Target, a VHS domain-containing protein from Cyclophyllidea (possibly one domain of the full protein): MAIDWTIVLEICDALGETDEGPKEAIRAIRKRLTSSAGKDHISIWYTLILIEACLKNCGRRFQAQVANRDFLHDLIKVLLPKHNPPIQLQTKILFLIKVWIGPLVYTALRRKGVQFPNSIDCKTLPPLTFTYSILKMTSTPKIPIN

Starting design, an 83-residue minibinder: QLLWLRQLFRLLRDEYAEFGPDDPEAREVIKLVIRTIKEVFFEDGDDDDDDDEELESLFDDVQETGSPEAFDALADRIVRRLR

Co-folded model of the target and the binder:
């Protein structure tokens, strides 16, 4: 039930290789969210844990892909009543929405002055020290749900 | 079942109250979240094509005023609609 940190580090390494890596990674994550929502709650749970771990470990380029309206849309879609999401998923998604609103998007919007982001360029994201502060604000992944 | 919805709107209400008055960008981020909720829950489906003018007005009230009462009223109405 624990997250596989080897996989997280491999993803972060691949993300660092090209500008397209972060886009490909988030596309794969979003596909897993949409295909598993309402069908495989455990797969969704580990996908959400992976997102949080990658936010902690894979730098500003991954963060820029998370700070995206389409990503928010897919997160909220998991919460649709027809999917009957368990409370653990609800709580994790609410936390990620808070991360989307606050440190990631709010700060980037303030620096850019934009009112309606479709996506946020990694150049507008705060420096790594701010990213560390965001991760410090989160509950560390301390235990698996089961 | 819909506890997450009340919690989400409480989060949005509280963040708007804390940051919204001083920061137009914070207001726009929170409004974007509200708009996204509307799109996901009420505009992508084809099964509820009637116009719920009260629900639309409540979404508009949040977008226009941002008052805590507007967030609470919208949350209560969405919960009732989705039950």
């Amino acid at each position: 039930m624990a997250i596989d940190w080897t996989i997280v580090l491999e993803i972060c390494d691949a993300l660092g290789e090209t500008d397209e890596g972060p886009k490909e990674a988030i596309r794969a994550i979003r596909k897993r969210l949409t295909s598993s929502a309402g069908k495989d709650h455990i797969s969704i749970w580990y996908t959400l844990i992976l997102i949080e771990a990658c936010l902690k470990n894979c730098g500003r380029r991954f963060q820029a892909q998370v700070a995206n309206r389409d990503f928010l849309h897919d997160l909220i879609k998991v919460l649709l009543p027809k999917h009957n999401p368990p409370i653990q998923l609800q709580t994790k998604i609410l936390f990620l929405i808070k991360v989307w609103i606050g440190p990631l998007v709010y700060t980037a919007l303030r620096r850019k002055g934009v009112q309606f982001p479709n996506s946020i360029d990694c150049k507008t994201l705060p420096p790594l020290t701010f990213t560390y502060s965001i991760l410090k604000m989160t509950s560390t992944p301390k235990i698996p749900i089961n | 079942q819909l506890l997450w919805l009340r919690q989400l709107f409480r989060l949005l209400r509280d963040e708007y109250a804390e940051f919204g008055p001083d920061d137009p960008e914070a207001r726009e981020v929170i409004k974007l979240v509200i708009r996204t909720i509307k799109e996901v829950f009420f505009e992508d489906g084809d099964d509820d094509d009637d116009d719920d003018e009260e629900l639309e007005s409540l979404f508009d009230d949040v977008q226009e005023t941002g008052s805590p009462e507007a967030f609470d009223a919208l949350a209560d109405r969405i919960v009732r609609r989705l039950r």

The site was a largely helical face of the target. From the binder's first helix, Trp4, Gln7, Leu8 and Leu11 covered target Leu79, Gln90, Leu94, Ile97 and Lys98. From the second, Val29, Leu32 and Val33 lay around target Trp100 and Ile101, while Thr36, Val40 and Phe41 followed the stretch from target Leu72 to Pro81. Binder Glu39 formed a salt bridge with target Arg69.

All structures and binding outcomes here came from computation, with nothing measured experimentally. Each mutant was compared with the parent, meaning the best design up to that point.

The first mutant swapped Glu28 to Arg and Ile37 to Val, and the predicted call was reduced binding. Arg28 only grazed target Leu109, and Val37, like the isoleucine, hardly reached target Ile76. The binder shifted, parting its Leu8 from target Ile97 and its Val33 from target Trp100, but neither swap offered a clear cause.

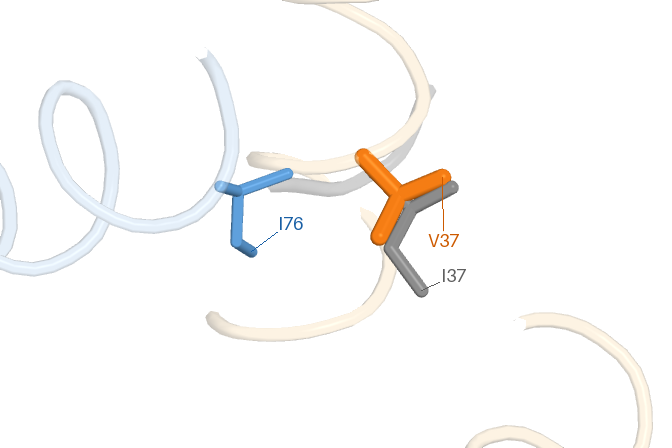
Ile37 to Val beside target Ile76, with the old side chain gray, the new one orange and target residues blue. Here and below, any dashes link polar atoms that lie close in one sampled model; a bond that most other predictions lack is treated as absent in the text.

With Leu11 to Gln and Asp44 to Ile installed, the binder was predicted to be inferior. Leu11 had rested against target Lys98, whereas glutamine made only glancing contact. Loop position 44 stayed off the target. A polar amide probably made a poorer cover for the lysine's hydrocarbon stem.

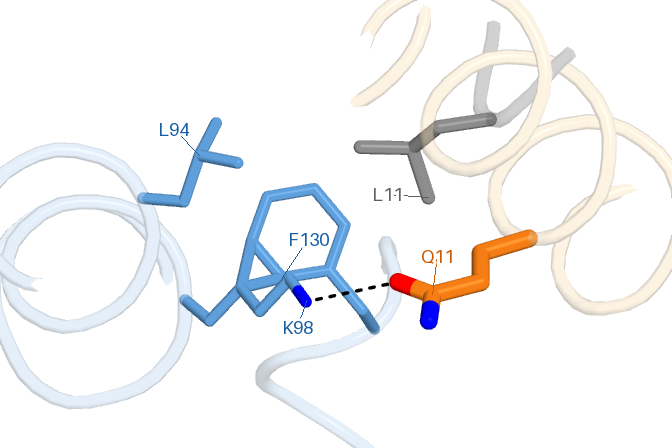
Leu11 to Gln, with target Leu94, Lys98 and Phe130.

When Ala26 went to Phe and Val40 to Ala, predicted binding fell sharply. Val40 had nestled among target His73, Ile76, Lys77 and Leu80, and alanine reached only Ile76. Since position 26 made no lasting contact in either form, the underfilled hollow was the likelier cause.

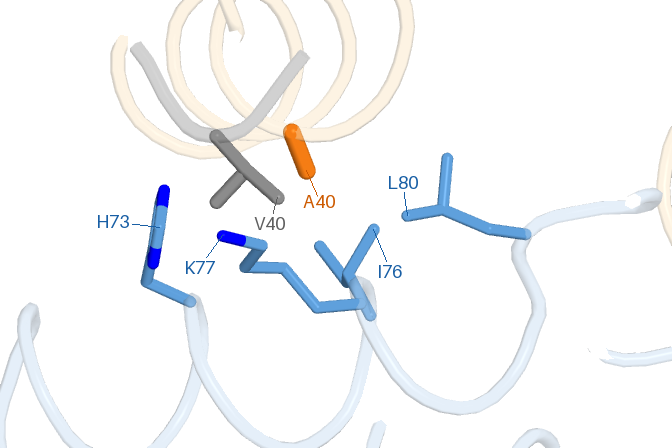
Val40 to Ala, with target His73, Ile76, Lys77 and Leu80.

Judged against the parent, Trp4 to Phe with Thr36 to Gln diminished predicted binding. Phe4 kept the tryptophan's partners, target Leu79, Gln90 and Leu94. Gln36 hydrogen-bonded to target His73 and reached Arg69, but gave up Ile76 as the binder shifted. The compact threonine may have fitted this spot better than a longer polar chain.

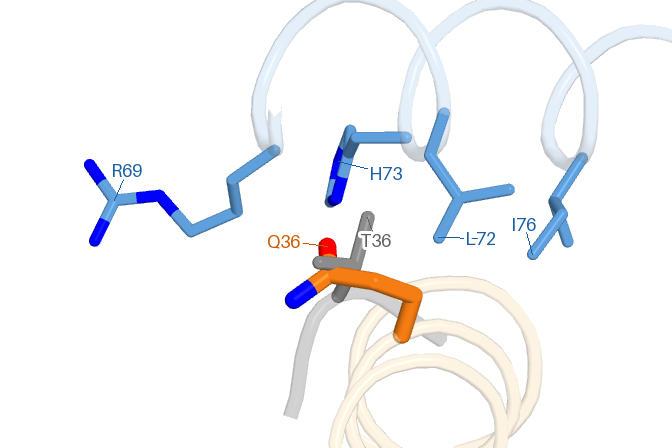
Thr36 to Gln, with target Arg69, Leu72, His73 and Ile76.

For Glu28 to Gln with Glu39 to Arg, the prediction was weaker binding. Position 28 remained clear of the target. Arg39 leaned on target His73, and the salt bridge to Arg69 was gone. Replacing a complementary charge with a like one plausibly accounted for the loss.

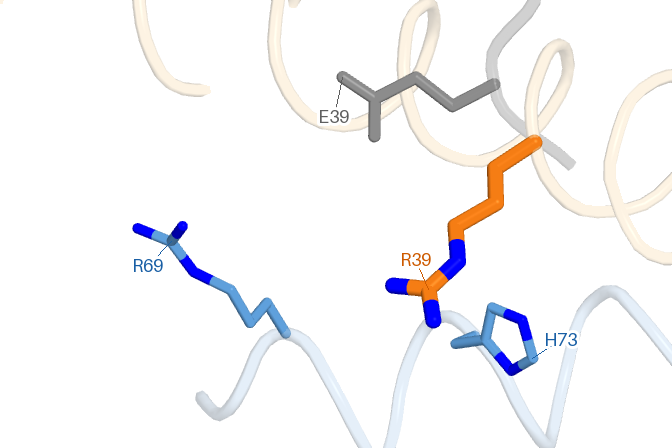
Glu39 to Arg, with target Arg69 and His73.

Carrying Val40 to Arg and Phe41 to Gly, the next mutant was predicted to be a far poorer binder. It could not be placed reliably on the target, so explanations rested on the parent. There, both residues covered target Ile76 and Leu80, and Phe41 also met Pro81. Arginine would bring a long, charged chain close to target Lys77, while glycine would remove the ring and could loosen the helix.

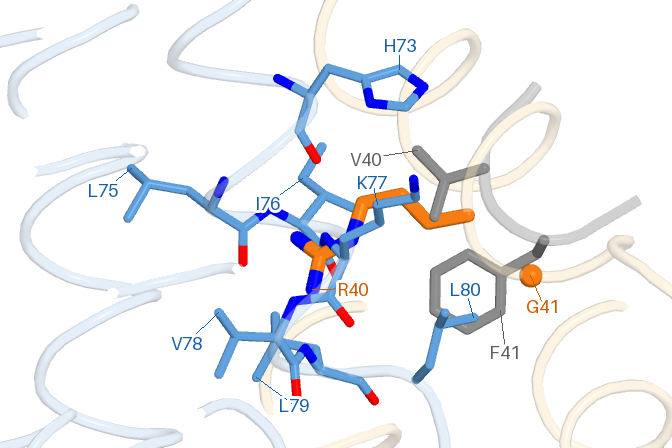
Val40 to Arg and Phe41 to Gly laid onto the parent's pose, with target His73, Ile76, Lys77 and Leu80.

Swapping Ile30 to Leu and Glu39 to Asp sent predicted binding down. Position 30 had no stable contact before or after, and Asp39 still paired with target Arg69. The binder moved, perhaps to accommodate the shorter acid, although Leu30 could also have altered its internal packing. Keeping the salt bridge was not enough.

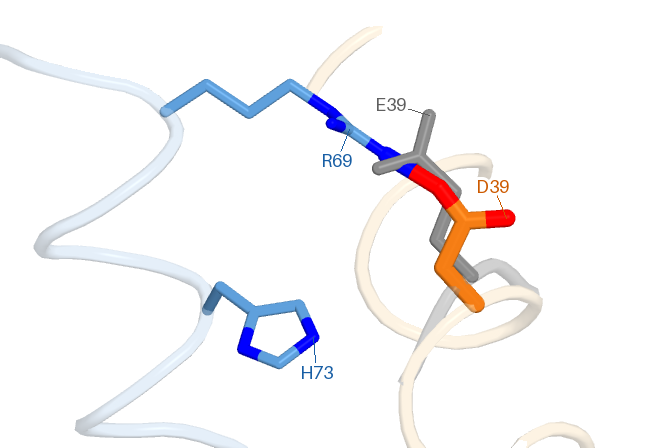
Glu39 to Asp, with the parent laid onto the new pose beside target Arg69 and His73.

Relative to the parent, Ala26 to Ile with Leu32 to Pro greatly diminished predicted binding. No dependable bound arrangement emerged. Ala26 had been off the interface, whereas Leu32 had lain against target Arg69 and Trp100. Proline lacks the backbone hydrogen a helix needs, so it probably distorted the second helix.

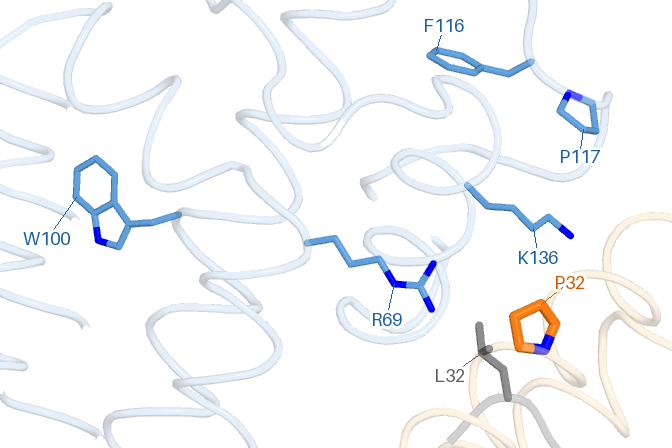
Leu32 to Pro, with target Arg69, Trp100 and Phe116.

The prediction for Leu8 to Phe with Thr36 to Trp was much weaker binding. Again the model found no convincing placement. Leu8 had fitted against target Leu94 and Ile97, and Thr36 against Leu72, His73 and Ile76. Either aromatic ring may have been too bulky for these close-fitting positions.

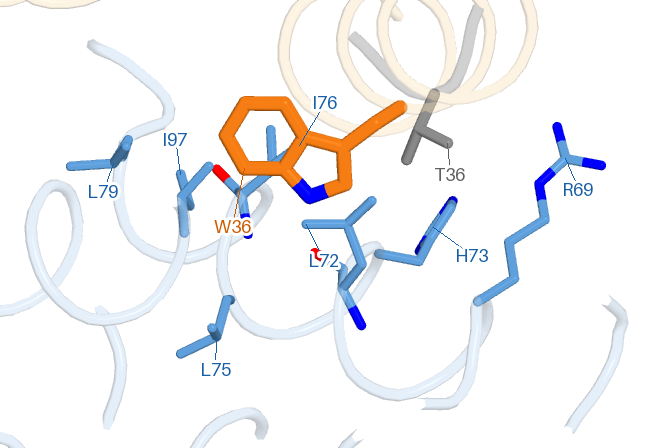
Thr36 to Trp laid onto the parent's pose, with target Arg69, Leu72, His73 and Ile76.

With Leu32 to Phe and Glu39 to Gln in place, the binder was expected to be far inferior. Phe32 retained target Arg69 and Trp100 and added Leu72, but neutral Gln39 lost the salt bridge and only brushed His73. The drop exceeded that of the Arg39 mutant, suggesting that the larger ring also contributed as the binder shifted.

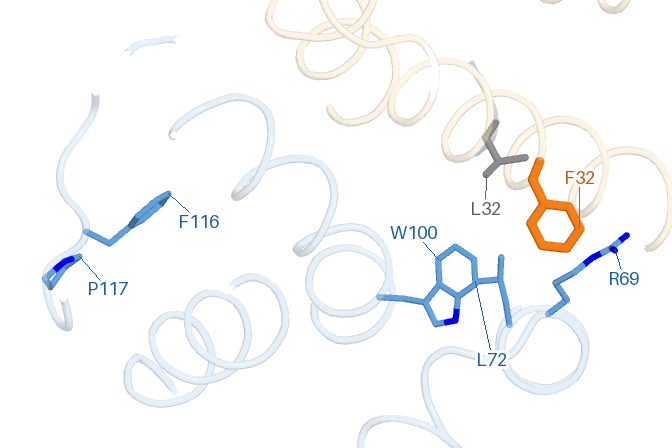
Leu32 to Phe, with target Arg69, Leu72 and Trp100.

When Glu25 became Asn and Leu32 became Met, predicted binding declined. Asn25 found new contacts with target Tyr106 and Arg110. Met32 kept target Arg69 but left Trp100, as did binder Val33. The gains at the rim apparently did not offset a looser fit around the tryptophan.

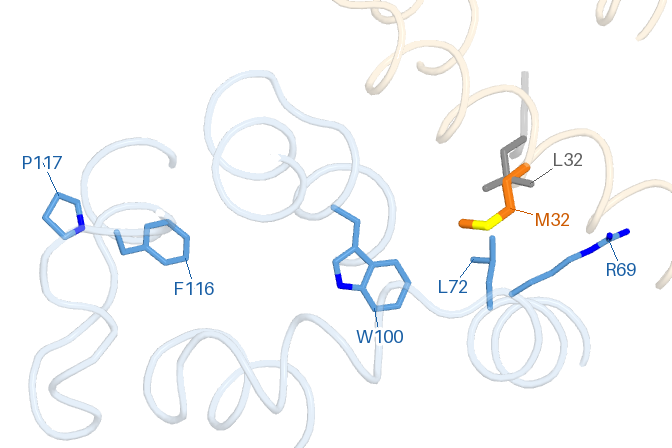
Leu32 to Met, with target Arg69, Leu72 and Trp100.

Against the parent, Gln1 to Tyr with Glu39 to Thr brought a large loss of predicted binding. The binder's position became uncertain. Gln1 had only skimmed target Gln90, and threonine could not have replaced the charge pairing with Arg69. That alone seemed insufficient for so large a loss, and the tyrosine's part was unclear.

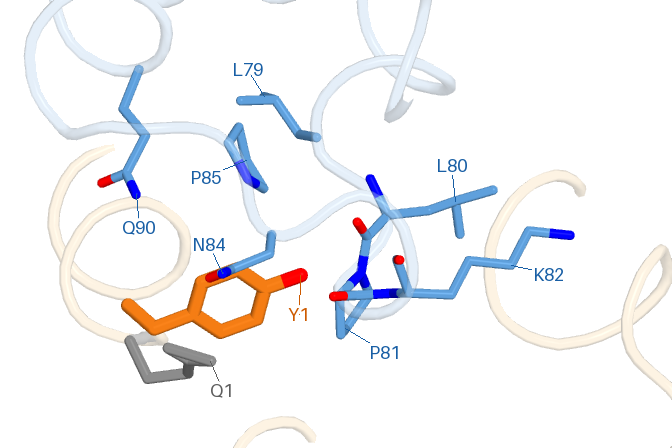
Gln1 to Tyr laid onto the parent's pose, with target Leu79, Pro81 and Gln90.

For Leu11 to Tyr with Ala75 to Glu, the predicted call was enhanced binding. Tyr11 kept the contact with target Lys98, and its broad ring may have covered the lysine's stem better than leucine or glutamine. Position 75, on the fourth helix, stayed off the target, though its contribution could not be excluded. The binder shifted, bringing its Glu25 and Val29 against target Tyr106. The Leu8 and Val33 contacts lost in the first mutant went here too, so their loss did not by itself mark a poorer design. This mutant became the parent.

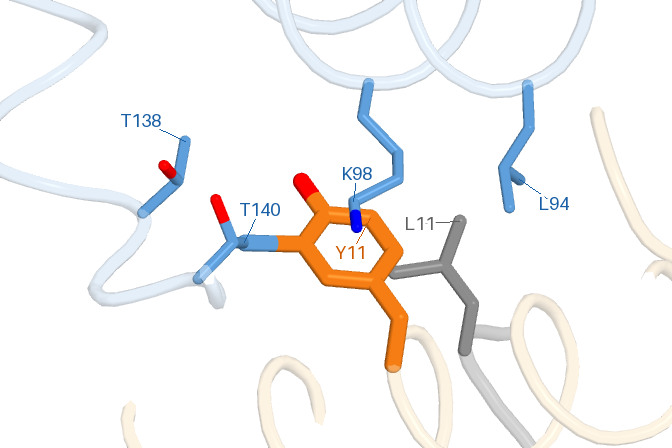
Leu11 to Tyr, with target Leu94, Lys98, Thr138 and Thr140.

With Ala26 to Leu and Phe41 to Tyr added, the binder was predicted to be weaker. Tyr41 kept target Ile76, Leu80 and Pro81 and gained a hydrogen bond to the backbone of Leu79. Leu26, however, lost the contact that Ala26 made with target Tyr106 in this parent, and binder Asp23 lost its salt bridge to target Arg110. Either the extra bulk at 26 or the cost of burying a hydroxyl could have outweighed the new bond.

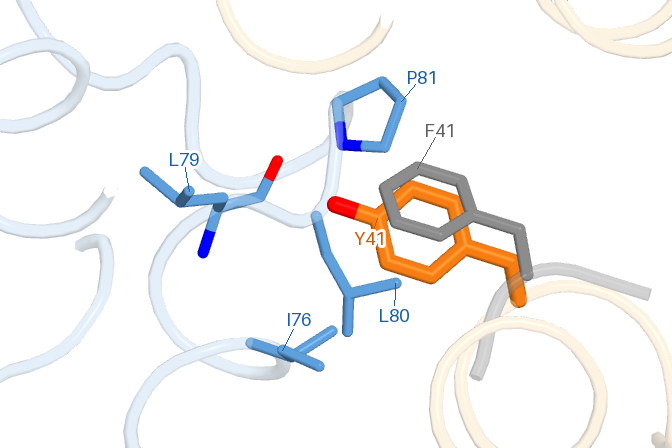
Phe41 to Tyr, with target Ile76, Leu79, Leu80 and Pro81.

Changing Glu15 to Asp and Asp23 to Pro sent predicted binding steeply down. Glu15 had only brushed target Thr138 and Ser139, while Asp15 met Leu128 and hydrogen-bonded to the backbone of Thr129. Pro23 gave up the aspartate's hydrogen bond to target Tyr106 and its salt bridge to Arg110. Those losses, or a stiffened binder loop, may have outweighed the gain.

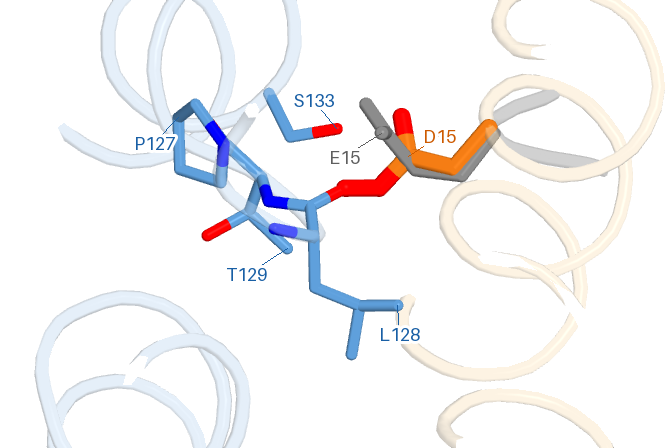
Glu15 to Asp, with the parent laid onto the new pose beside target Pro127, Leu128 and Thr129.

Judged against the parent, Phe19 to Leu with Glu64 to Arg improved predicted binding. Phe19 had touched target Thr138, whereas Leu19 lay against Tyr132, a more hydrophobic partner. Position 64, on the third helix, made no lasting contact, though it was not tested alone. As the binder resettled, its Leu8 regained target Ile97, Val29 reached Ile101 and Phe41 added Leu79. Binder Asp23 lost its links to target Tyr106 and Arg110, so these were dispensable, perhaps because the hydrophobic fit had tightened. Both swaps were carried into the new parent.

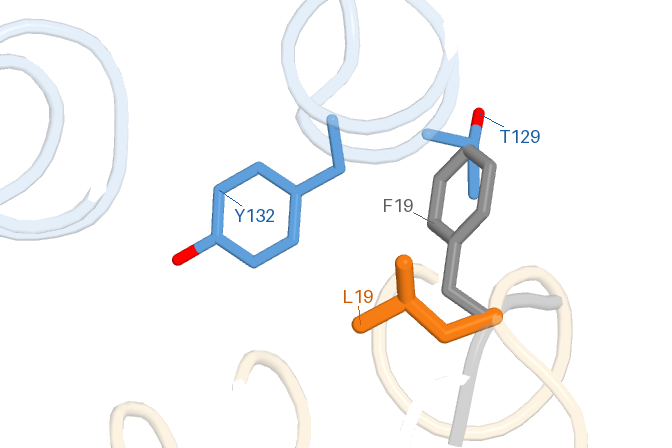
Phe19 to Leu, with the previous parent laid onto the new pose beside target Thr129 and Tyr132.

The prediction for Val29 to Ala with Thr36 to Ala was greatly reduced binding. Val29 had covered target Ile101 and Val105, but alanine touched only Trp100. Ala36 kept target Leu72 while losing His73, Ile76 and the hydrogen bond that Thr36 made to Arg69 in this parent. Trimming both probably left gaps along the second helix, which a new salt bridge from binder Glu25 to target Arg111 did not make up for.

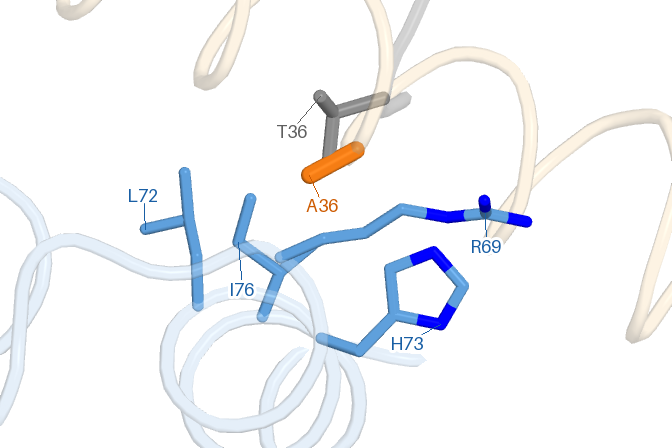
Thr36 to Ala, with target Arg69, Leu72, His73 and Ile76.

With Leu19 to Ala and Glu25 to Ile installed, the binder was predicted to be inferior. Ala19 no longer reached target Tyr132, while Ile25 made new contacts with target Tyr106 and Leu125. The binder adopted a different pose, complicating the comparison, but the result was consistent with position 19 needing a sizeable hydrophobic side chain.

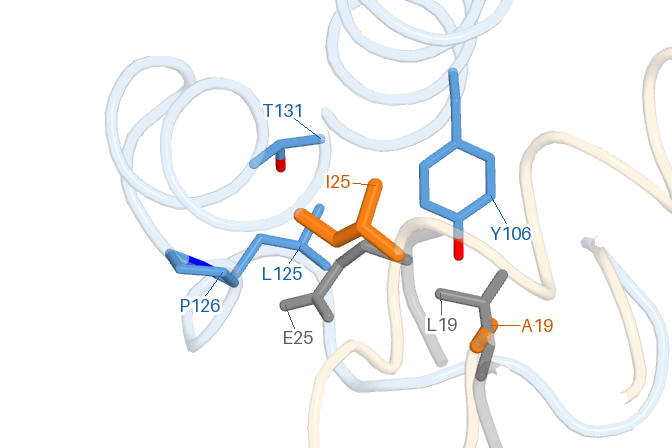
Glu25 to Ile and Leu19 to Ala, with the parent laid onto the new pose beside target Tyr106, Leu125 and Pro126.

The best design overall carried Leu11 to Tyr, Phe19 to Leu, Glu64 to Arg and Ala75 to Glu. It was predicted to bind better than the start, with a confidently modelled interface.

Final design: QLLWLRQLFRYLRDEYAELGPDDPEAREVIKLVIRTIKEVFFEDGDDDDDDDEELESLFDDVQRTGSPEAFDALEDRIVRRLR

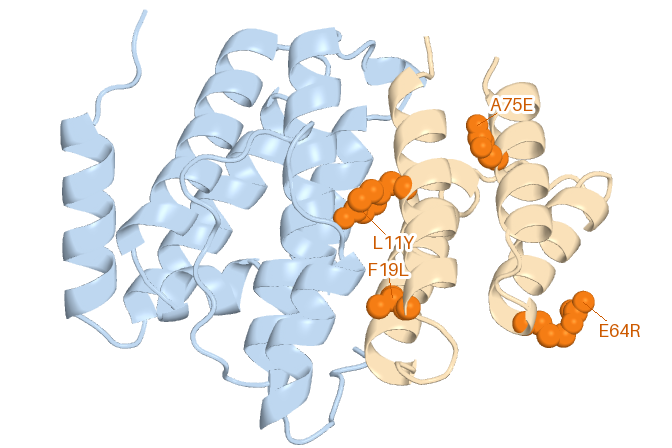
The final complex, with the target pale blue, the binder pale orange and the side chains that differ from the start as orange spheres.

The predictions favored an intact second helix with closely fitted, mostly hydrophobic side chains. Binder Val29 and Val33 covered the target patch of Trp100, Ile101 and Val105, and compact Thr36 sat against Leu72, His73 and Ile76. Val40 and Phe41 filled the surface around target Ile76 and Leu80. Beside target Arg69, the preferred residues were leucine at 32 and glutamate at 39.

On the first helix, the predictions favored Trp4 near target Leu79 and Gln90, Leu8 against Leu94 and Ile97, an aromatic at 11 over Lys98 and Leu128, and leucine at 19 against Tyr132. Binder Glu15 added hydrogen bonds to the backbone of target Leu128 and Thr129.

They disfavored alanine at 19, 29, 36 or 40, larger rings at 8, 32 or 36, glutamine at 11, proline at 23 or 32, arginine at 40 with glycine at 41, and every replacement tried for Glu39. New hydrogen bonds or rim contacts did not reliably help. Because all swaps came in pairs, each single-position preference remained an inference.